Our starting design was a 63-residue minibinder, modelled with its second helix lying across strands and loops of invasion protein IalB from Tritonibacter scottomollicae.

Target sequence: MNILHKTLPSLALVMALAAPAAAQDVAASDTSNDGPDMTTSVYRDWTLRCQKAETGPAPLCEITQSLQQQENKQFIARLVVGTPQETDETHLLAQLPAGVWLQAAPKLRLEGGLDIDLTYTRCQQVCAATTSLSEAELDALRASTSPATLVFRIQAEQDLEFPISLQGFDQALAATH

Starting design: GPEFEVEADGRVMRSEEEFVEFLNEKVKELKKQGKSLKETFVEILSIAQKHGLQYLLSYVDFN

Modelled complex:
């Protein structure tokens, strides 16, 4: 009497591969309404977002990266790089969690020891910090092949550190023009 | 129904103060489990964000 009823749930194991969150399709939502045009493009780990300007020929663009907890996609921080309309200076903005230690300025540290210090401006649901970026700092960000480190504190004596990918930063920033 | 009600870990909390106390207890629990400050902060942030209460993190003691 041959009892051979080995069932392989191979198809169930294939279903576990259906959870890759690394690729994101970003499409501009356009339902044929006459609202403001907005476009979104992804350059590896950086997202370009452009809005049609009310006046003038060039759109208003910024690039962003959101730092999320891998397991559940919960927000930790967001970095924004762009040029405000009232200046020709490129700025870095960080949106950090509530409860940060305000007396310790947050920073973005590049491999090689360059620190880009930010200044806290306000806190609501998140705490915003900002700085202008020099040409040298922009050059370092564009040229970097290693992750940067976002550094901030939630208590007086210890830094928290999070890696920030610079993959796609150069391409995304170039597309803001 | 109550004006404030949050359920986490099978516990129902009916005020912001109770939720902050719950988070402070969770910090202590995670530290006893050997979690780092970073791991503890990320966990506490995740719990608070599920309920839209991350503004309460300024009252949480991570020491």
């Amino acid at each position: 009497m041959n009892i051979l009823h080995k069932t392989l749930p191979s198809l169930a194991l294939v279903m576990a591969l259906a959870a890759p969150a690394a690729a994101q399709d970003v499409a501009a939502s356009d339902t044929s309404n006459d609202g403001p045009d907005m476009t979104t493009s992804v350059y590896r780990d950086w997202t370009l977002r452009c809005q049609k300007a009310e006046t003038g020929p060039a759109p208003l663009c910024e690039i962003t990266q959101s730092l999320q907890q891998q397991e559940n996609k919960q927000f930790i921080a967001r970095l924004v790089v762009g040029t405000p309309q009232e200046t020709d200076e490129t700025h870095l903005l960080a949106q950090l969690p509530a409860g940060v230690w305000l007396q310790a300025a947050p920073k973005l540290r590049l491999e090689g020891g360059l620190d880009i210090d930010l200044t806290y401006t306000r806190c609501q649901q998140v705490c915003a910090a900002t700085t202008s970026l020099s040409e040298a700092e922009l050059d370092a960000l564009r040229a970097s092949t290693s992750p940067a480190t976002l550094v901030f504190r939630i208590q007086a004596e210890q830094d928290l550190e999070f890696p920030i990918s610079l993959q796609g930063f150069d391409q995304a920033l170039a597309a803001t023009h | 129904g109550p004006e404030f009600e949050v359920e986490a870990d099978g516990r129902v909390m009916r005020s912001e103060e109770e939720f902050v106390e719950f988070l402070n207890e969770k910090v202590k629990e995670l530290k006893k489990q050997g979690k780092s400050l970073k791991e503890t902060f990320v966990e506490i942030l995740s719990i608070a964000q599920k309920h839209g209460l991350q503004y309460l993190l300024s009252y949480v003691d991570f020491n």

Along that helix, Leu37, Phe41, Val42 and Leu45 covered a largely hydrophobic patch that included the target's Ile76, Pro97, Ile154, Leu160 and Phe162. Binder Lys38 and Gln49 hydrogen-bonded to the target backbone at Glu161 and Phe75, respectively, and binder Ser46 to target Asn72. From a binder loop, Phe62 leaned on target Ile154.

All the structures and binding changes we will discuss were computed, not measured.

## Mutant 1: F62Y

F62Y was predicted to be beneficial and became the running best. Both rings rested on target Ile154, so the contacts did not explain the gain. Perhaps tyrosine's hydroxyl suited a partly exposed edge.

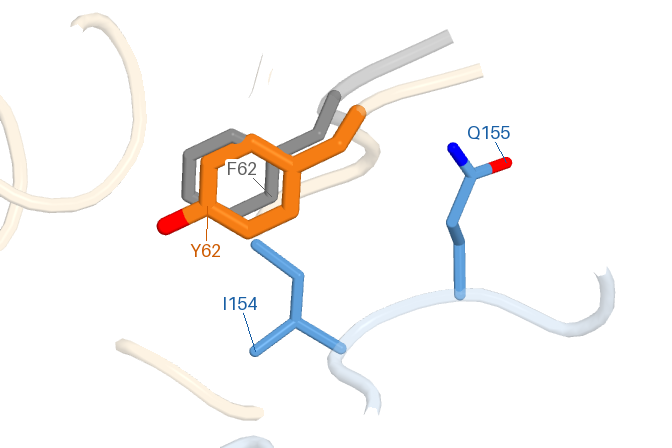
F62Y beside target Ile154 and Gln155, with the old side chain gray, the new one orange and target residues blue. In every panel, a dashed line is a polar contact in that particular model; the description keeps to bonds found in a majority of the models.

## Mutant 2: S36T

The prediction for S36T was neutral. Threonine added a methyl group to a binder loop, where neither residue made lasting contact with IalB. Serine stayed.

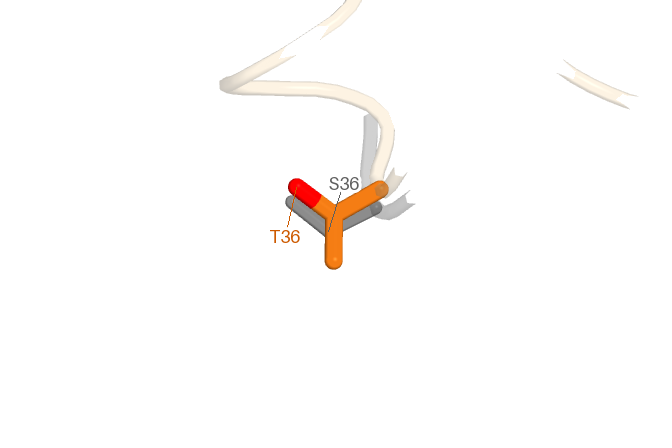
S36T, with no target residue close enough to draw.

## Mutant 3: S58K

S58K was also predicted to be neutral and was set aside. In the binder's third helix, serine had grazed target Gly99. The longer lysine reached Ala98 too, but only brushed either one.

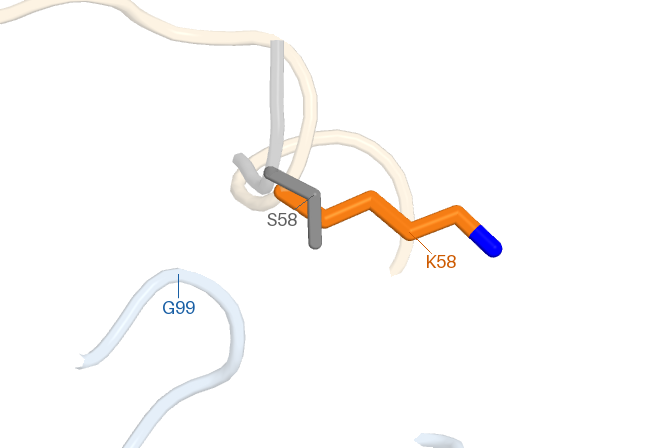
S58K near target Gly99.

## Mutant 4: K50N

For K50N, predicted binding was about the same, so the running best stood. On the second helix, lysine had lacked a steady partner, whereas asparagine hydrogen-bonded to target Gln74. Such a bond may gain little when it replaces bonds to water.

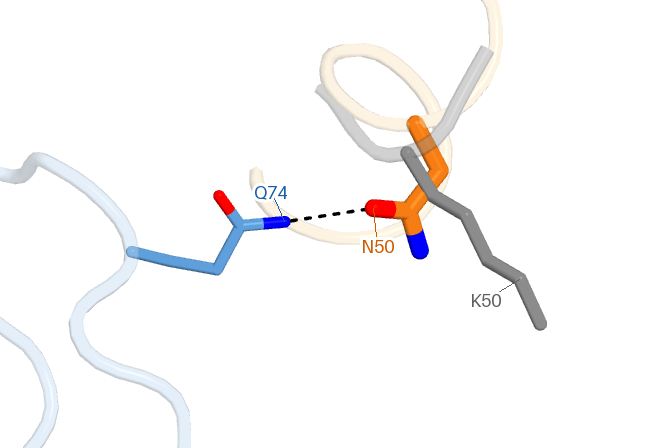
K50N with target Gln74.

## Mutant 5: L37F and F41K

Together, L37F and F41K were predicted to be strongly deleterious, and the binder could no longer be placed reliably. Its Leu37 had touched target Ile154, Gln155, Gln158 and Leu160, while its Phe41 had nestled among target Pro97, Phe152, Ile154, Leu160 and Phe162. Burying lysine's charge there was probably costly, although the bulkier ring at 37 may share the blame.

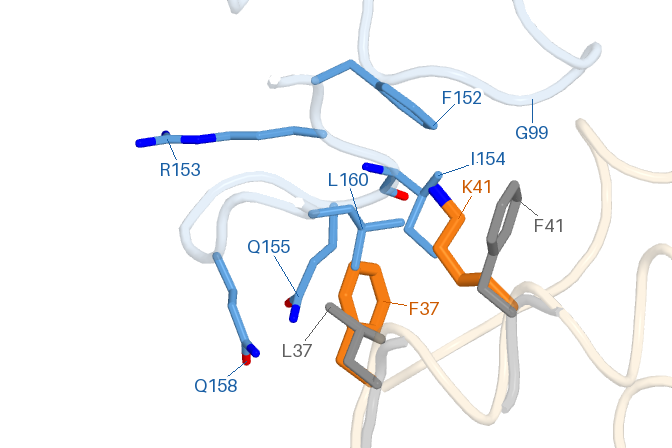
L37F and F41K laid onto the earlier pose, near target Phe152, Ile154 and Leu160.

## Mutant 6: P2G

P2G came out neutral in the prediction and was not kept. Glycine is more flexible than proline, but neither engaged the target from this end of the binder.

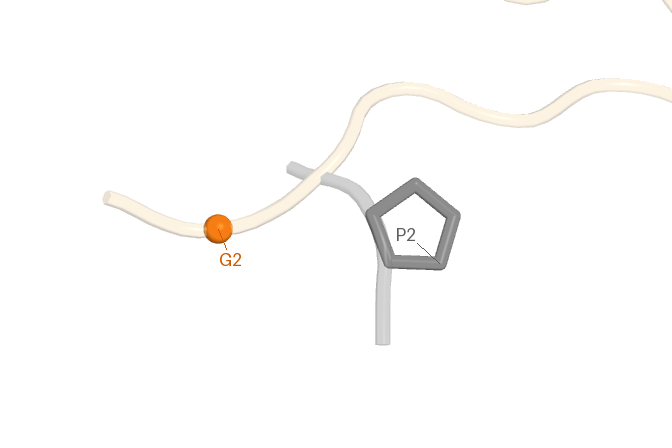
P2G, with the old binder laid onto the new pose and no target residue nearby.

## Mutant 7: L57K and Y62V

A strongly deleterious effect was predicted for L57K with Y62V. Binder Leu57 had rested on target Ala98, and binder Tyr62 on target Ile154. Charging one and shrinking the other plausibly weakened two hydrophobic supports, but the mutant had no dependable pose from which to read new contacts.

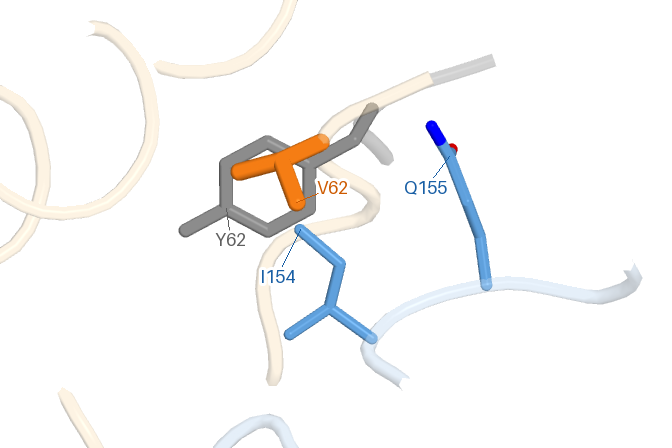
Y62V beside target Ile154 and Gln155.

## Mutant 8: S46Q

S46Q was predicted to be neutral, and serine remained. Glutamine preserved the hydrogen bond to target Asn72 and added packing against Gln74, while binder Gln49 lost its packing against target Phe75. The two changes may have cancelled.

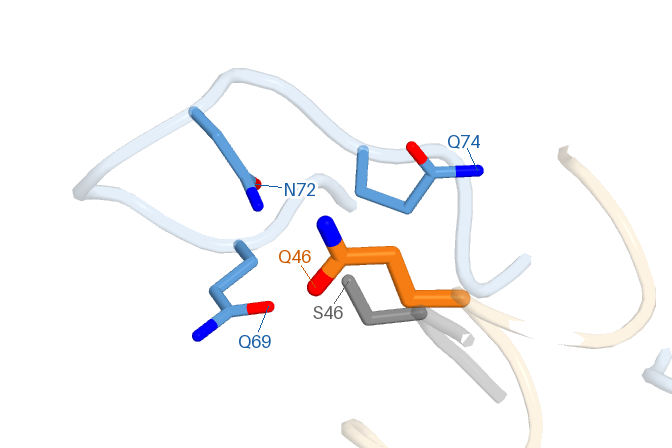
S46Q among target Gln69, Asn72 and Gln74.

## Mutant 9: G52N

With G52N, the prediction was again neutral and the running best unchanged. Like glycine, asparagine only skimmed target Gln125 from this binder loop, so its amide apparently found no useful partner.

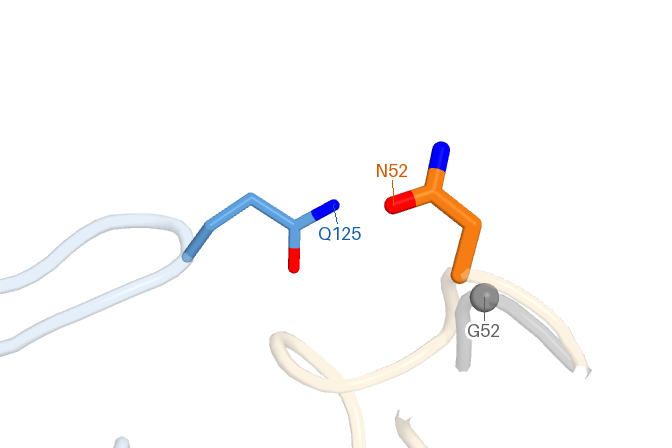
G52N near target Gln125.

## Mutant 10: V42L and K50N

Combining V42L with K50N was predicted to be beneficial, and both joined F62Y in the running best. Binder Leu42 retained valine's contacts with target Gln69 and Phe162, reached Ile76, and hydrogen-bonded through its own backbone to Gln69. Binder Asn50 again bonded to target Gln74.

Recall that K50N alone was neutral. That points to leucine, at least alongside Asn50, and suggests that its extra carbon filled the hydrophobic patch better.

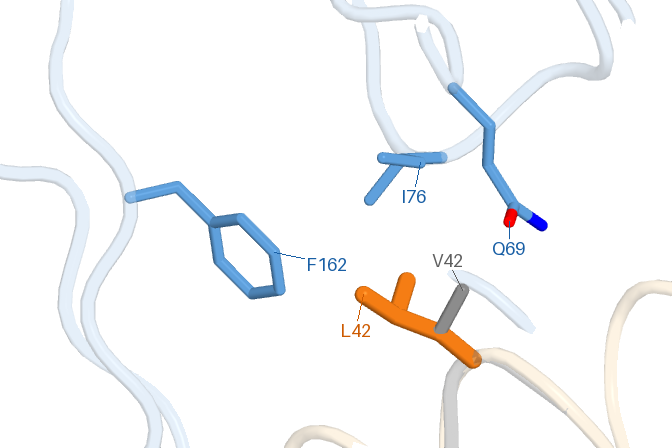
V42L with target Gln69, Ile76 and Phe162, the old binder laid onto the new pose.

## Mutant 11: L42Y and Y62I

L42Y plus Y62I was predicted to be severely deleterious. Binder Tyr42 gave up target Gln69 for contacts with Gln74 and Pro97, and binder Ile62 kept target Gln155 but lost Ile154. The binder shifted, and its Phe41 parted from target Phe152 and Phe162. Tyrosine may have been too large at 42, despite forming new hydrogen bonds, though we cannot separate the two mutations.

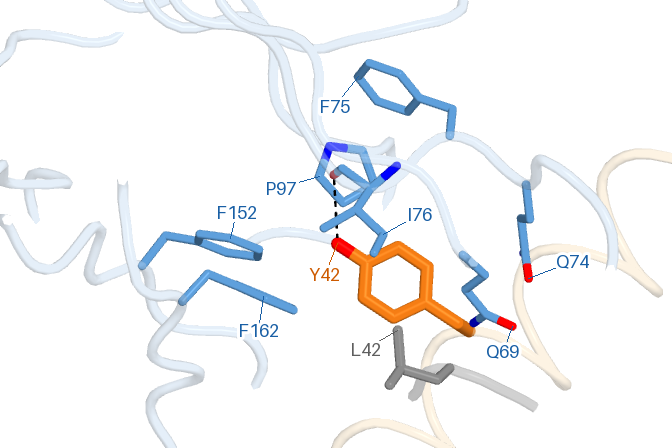
L42Y amid target Gln69, Gln74, Ile76, Pro97 and Phe162.

## Mutant 12: L42V and L45F

The prediction for L42V with L45F was strongly deleterious. Binder Val42 lost leucine's contact with target Phe162 and its bond to Gln69. At binder position 45, leucine had lain against target Ile76 and Pro97, whereas phenylalanine met Phe75, Pro97 and Ala98. The pose moved, suggesting that shrinking one side chain did not make room for enlarging its neighbour.

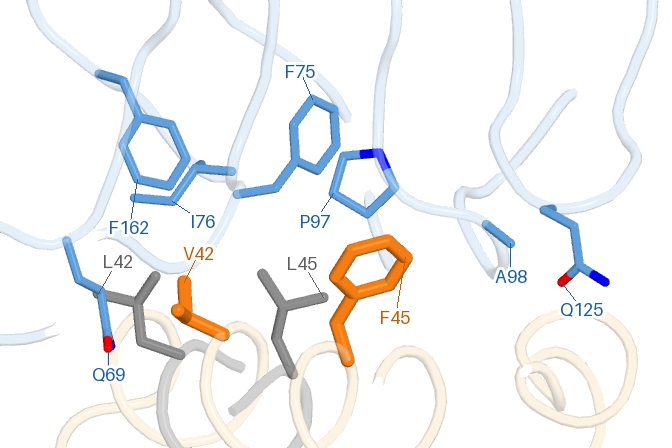
L42V and L45F with target Gln69, Phe75, Ile76, Pro97 and Phe162.

## Mutant 13: P2G and F4I

P2G and F4I together were predicted to be neutral, and neither was carried forward. Both loop positions lacked steady target contacts before and after. Elsewhere, binder Gln54 gained a hydrogen bond to target Gln125, with no evident benefit.

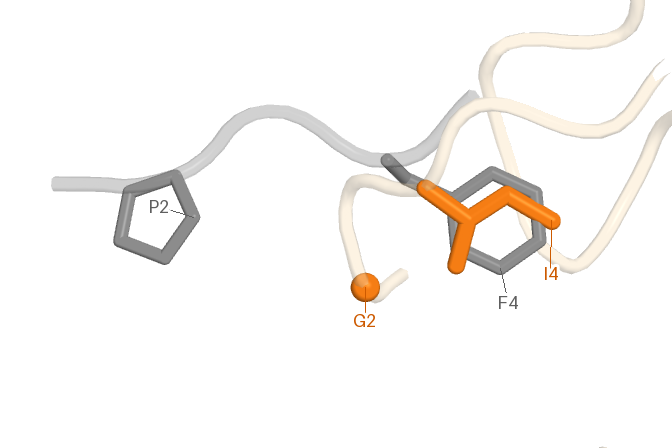
P2G and F4I, with the old binder laid onto the new pose and no target residue in range.

## Mutant 14: K38L

K38L was predicted to be highly deleterious. Lysine had lain against target Phe162 while hydrogen-bonding to the backbone of Glu161. Leucine touched target Leu160 and Phe162, but its side chain could not form that bond. Binder Phe41 and Leu42 also lost target Phe162, so the lysine may have helped seat the whole helix.

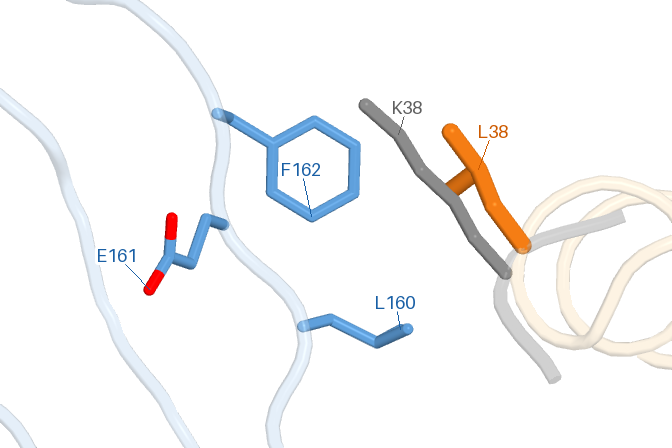
K38L beside target Leu160, Glu161 and Phe162.

## Mutant 15: L57A

L57A had a deleterious predicted effect. From the third helix, leucine had pressed against target Ala98, while alanine scarcely reached Ala98 and Gly99. A lone methyl group was probably too short to support this side of the interface.

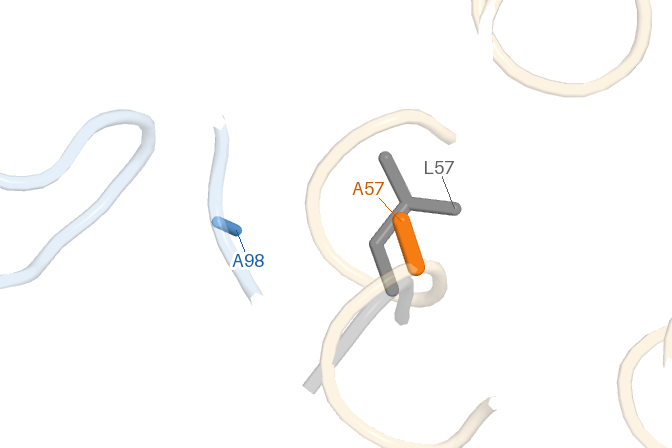
L57A next to target Ala98.

## Mutant 16: L45M and S58Q

The pair L45M and S58Q was predicted to be deleterious. Methionine kept leucine's target partners, Ile76 and Pro97, and glutamine, like serine, made only glancing contact. However, binder Phe41 lost target Phe162, and binder Tyr62 lost target Gln155. Flexible methionine may have seated the helix less well, but either mutation could have been responsible.

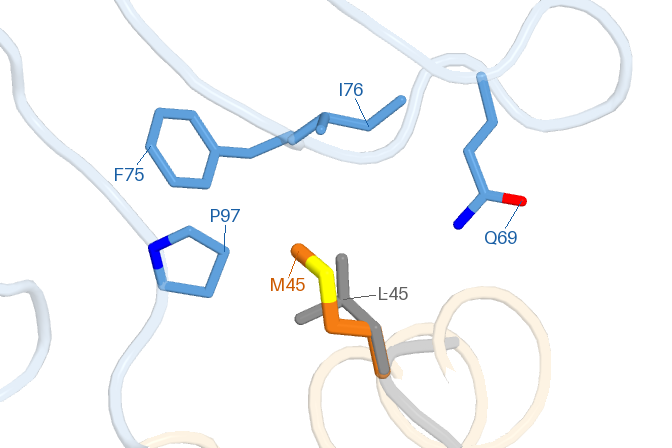
L45M among target Gln69, Phe75, Ile76 and Pro97.

## Mutant 17: L45F

On its own, L45F was predicted to be strongly deleterious. The ring kept target Pro97 but exchanged Ile76 for Phe75. As the binder shifted, its Phe41 lost target Phe162 and its Ser46 lost the bond to target Asn72. The ring likely wedged the helix out of place, which could also account for mutant 12.

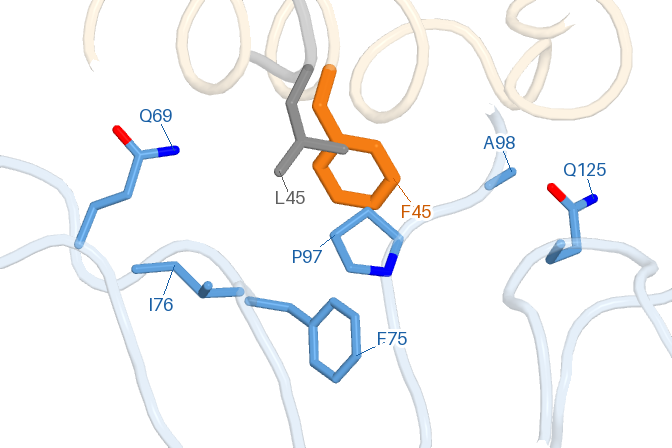
L45F near target Phe75, Ile76, Pro97 and Ala98.

## The final design and what IalB asks of a binder

The best design overall was mutant 10, carrying F62Y, V42L and K50N. Its interface was modelled with confidence, and its predicted binding was far better than that of the starting design.

Final design: GPEFEVEADGRVMRSEEEFVEFLNEKVKELKKQGKSLKETFLEILSIAQNHGLQYLLSYVDYN

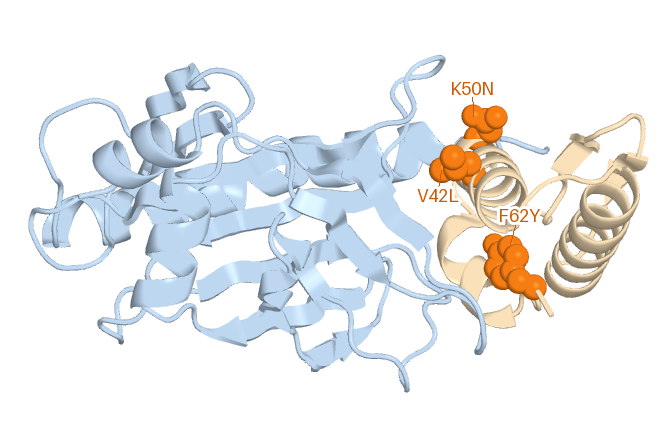
The final complex, with the target pale blue, the binder pale orange and side chains changed from the start as orange spheres.

So what should we take away? The predictions favored a binder helix with a closely fitted hydrophobic face: leucines at 37, 42 and 45 around Phe41. Beside that face, they favored Lys38 reaching the target backbone, Leu57 against target Ala98, and tyrosine at 62 against target Ile154 and Gln155. Polar binder residues at 46, 49 and 50 supplied hydrogen bonds, although the single mutations at 46 and 50 were neutral, as were those at positions with little or no target contact.

The predictions argued against phenylalanine at 45, leucine at 38 and alanine at 57. Less certainly, because the evidence came from paired mutations, they disfavored lysine at 41 or 57, rings at 37 or 42, methionine at 45, and smaller aliphatic residues at 62. On this target, matching side-chain size appeared to matter more than simply adding hydrophobic bulk.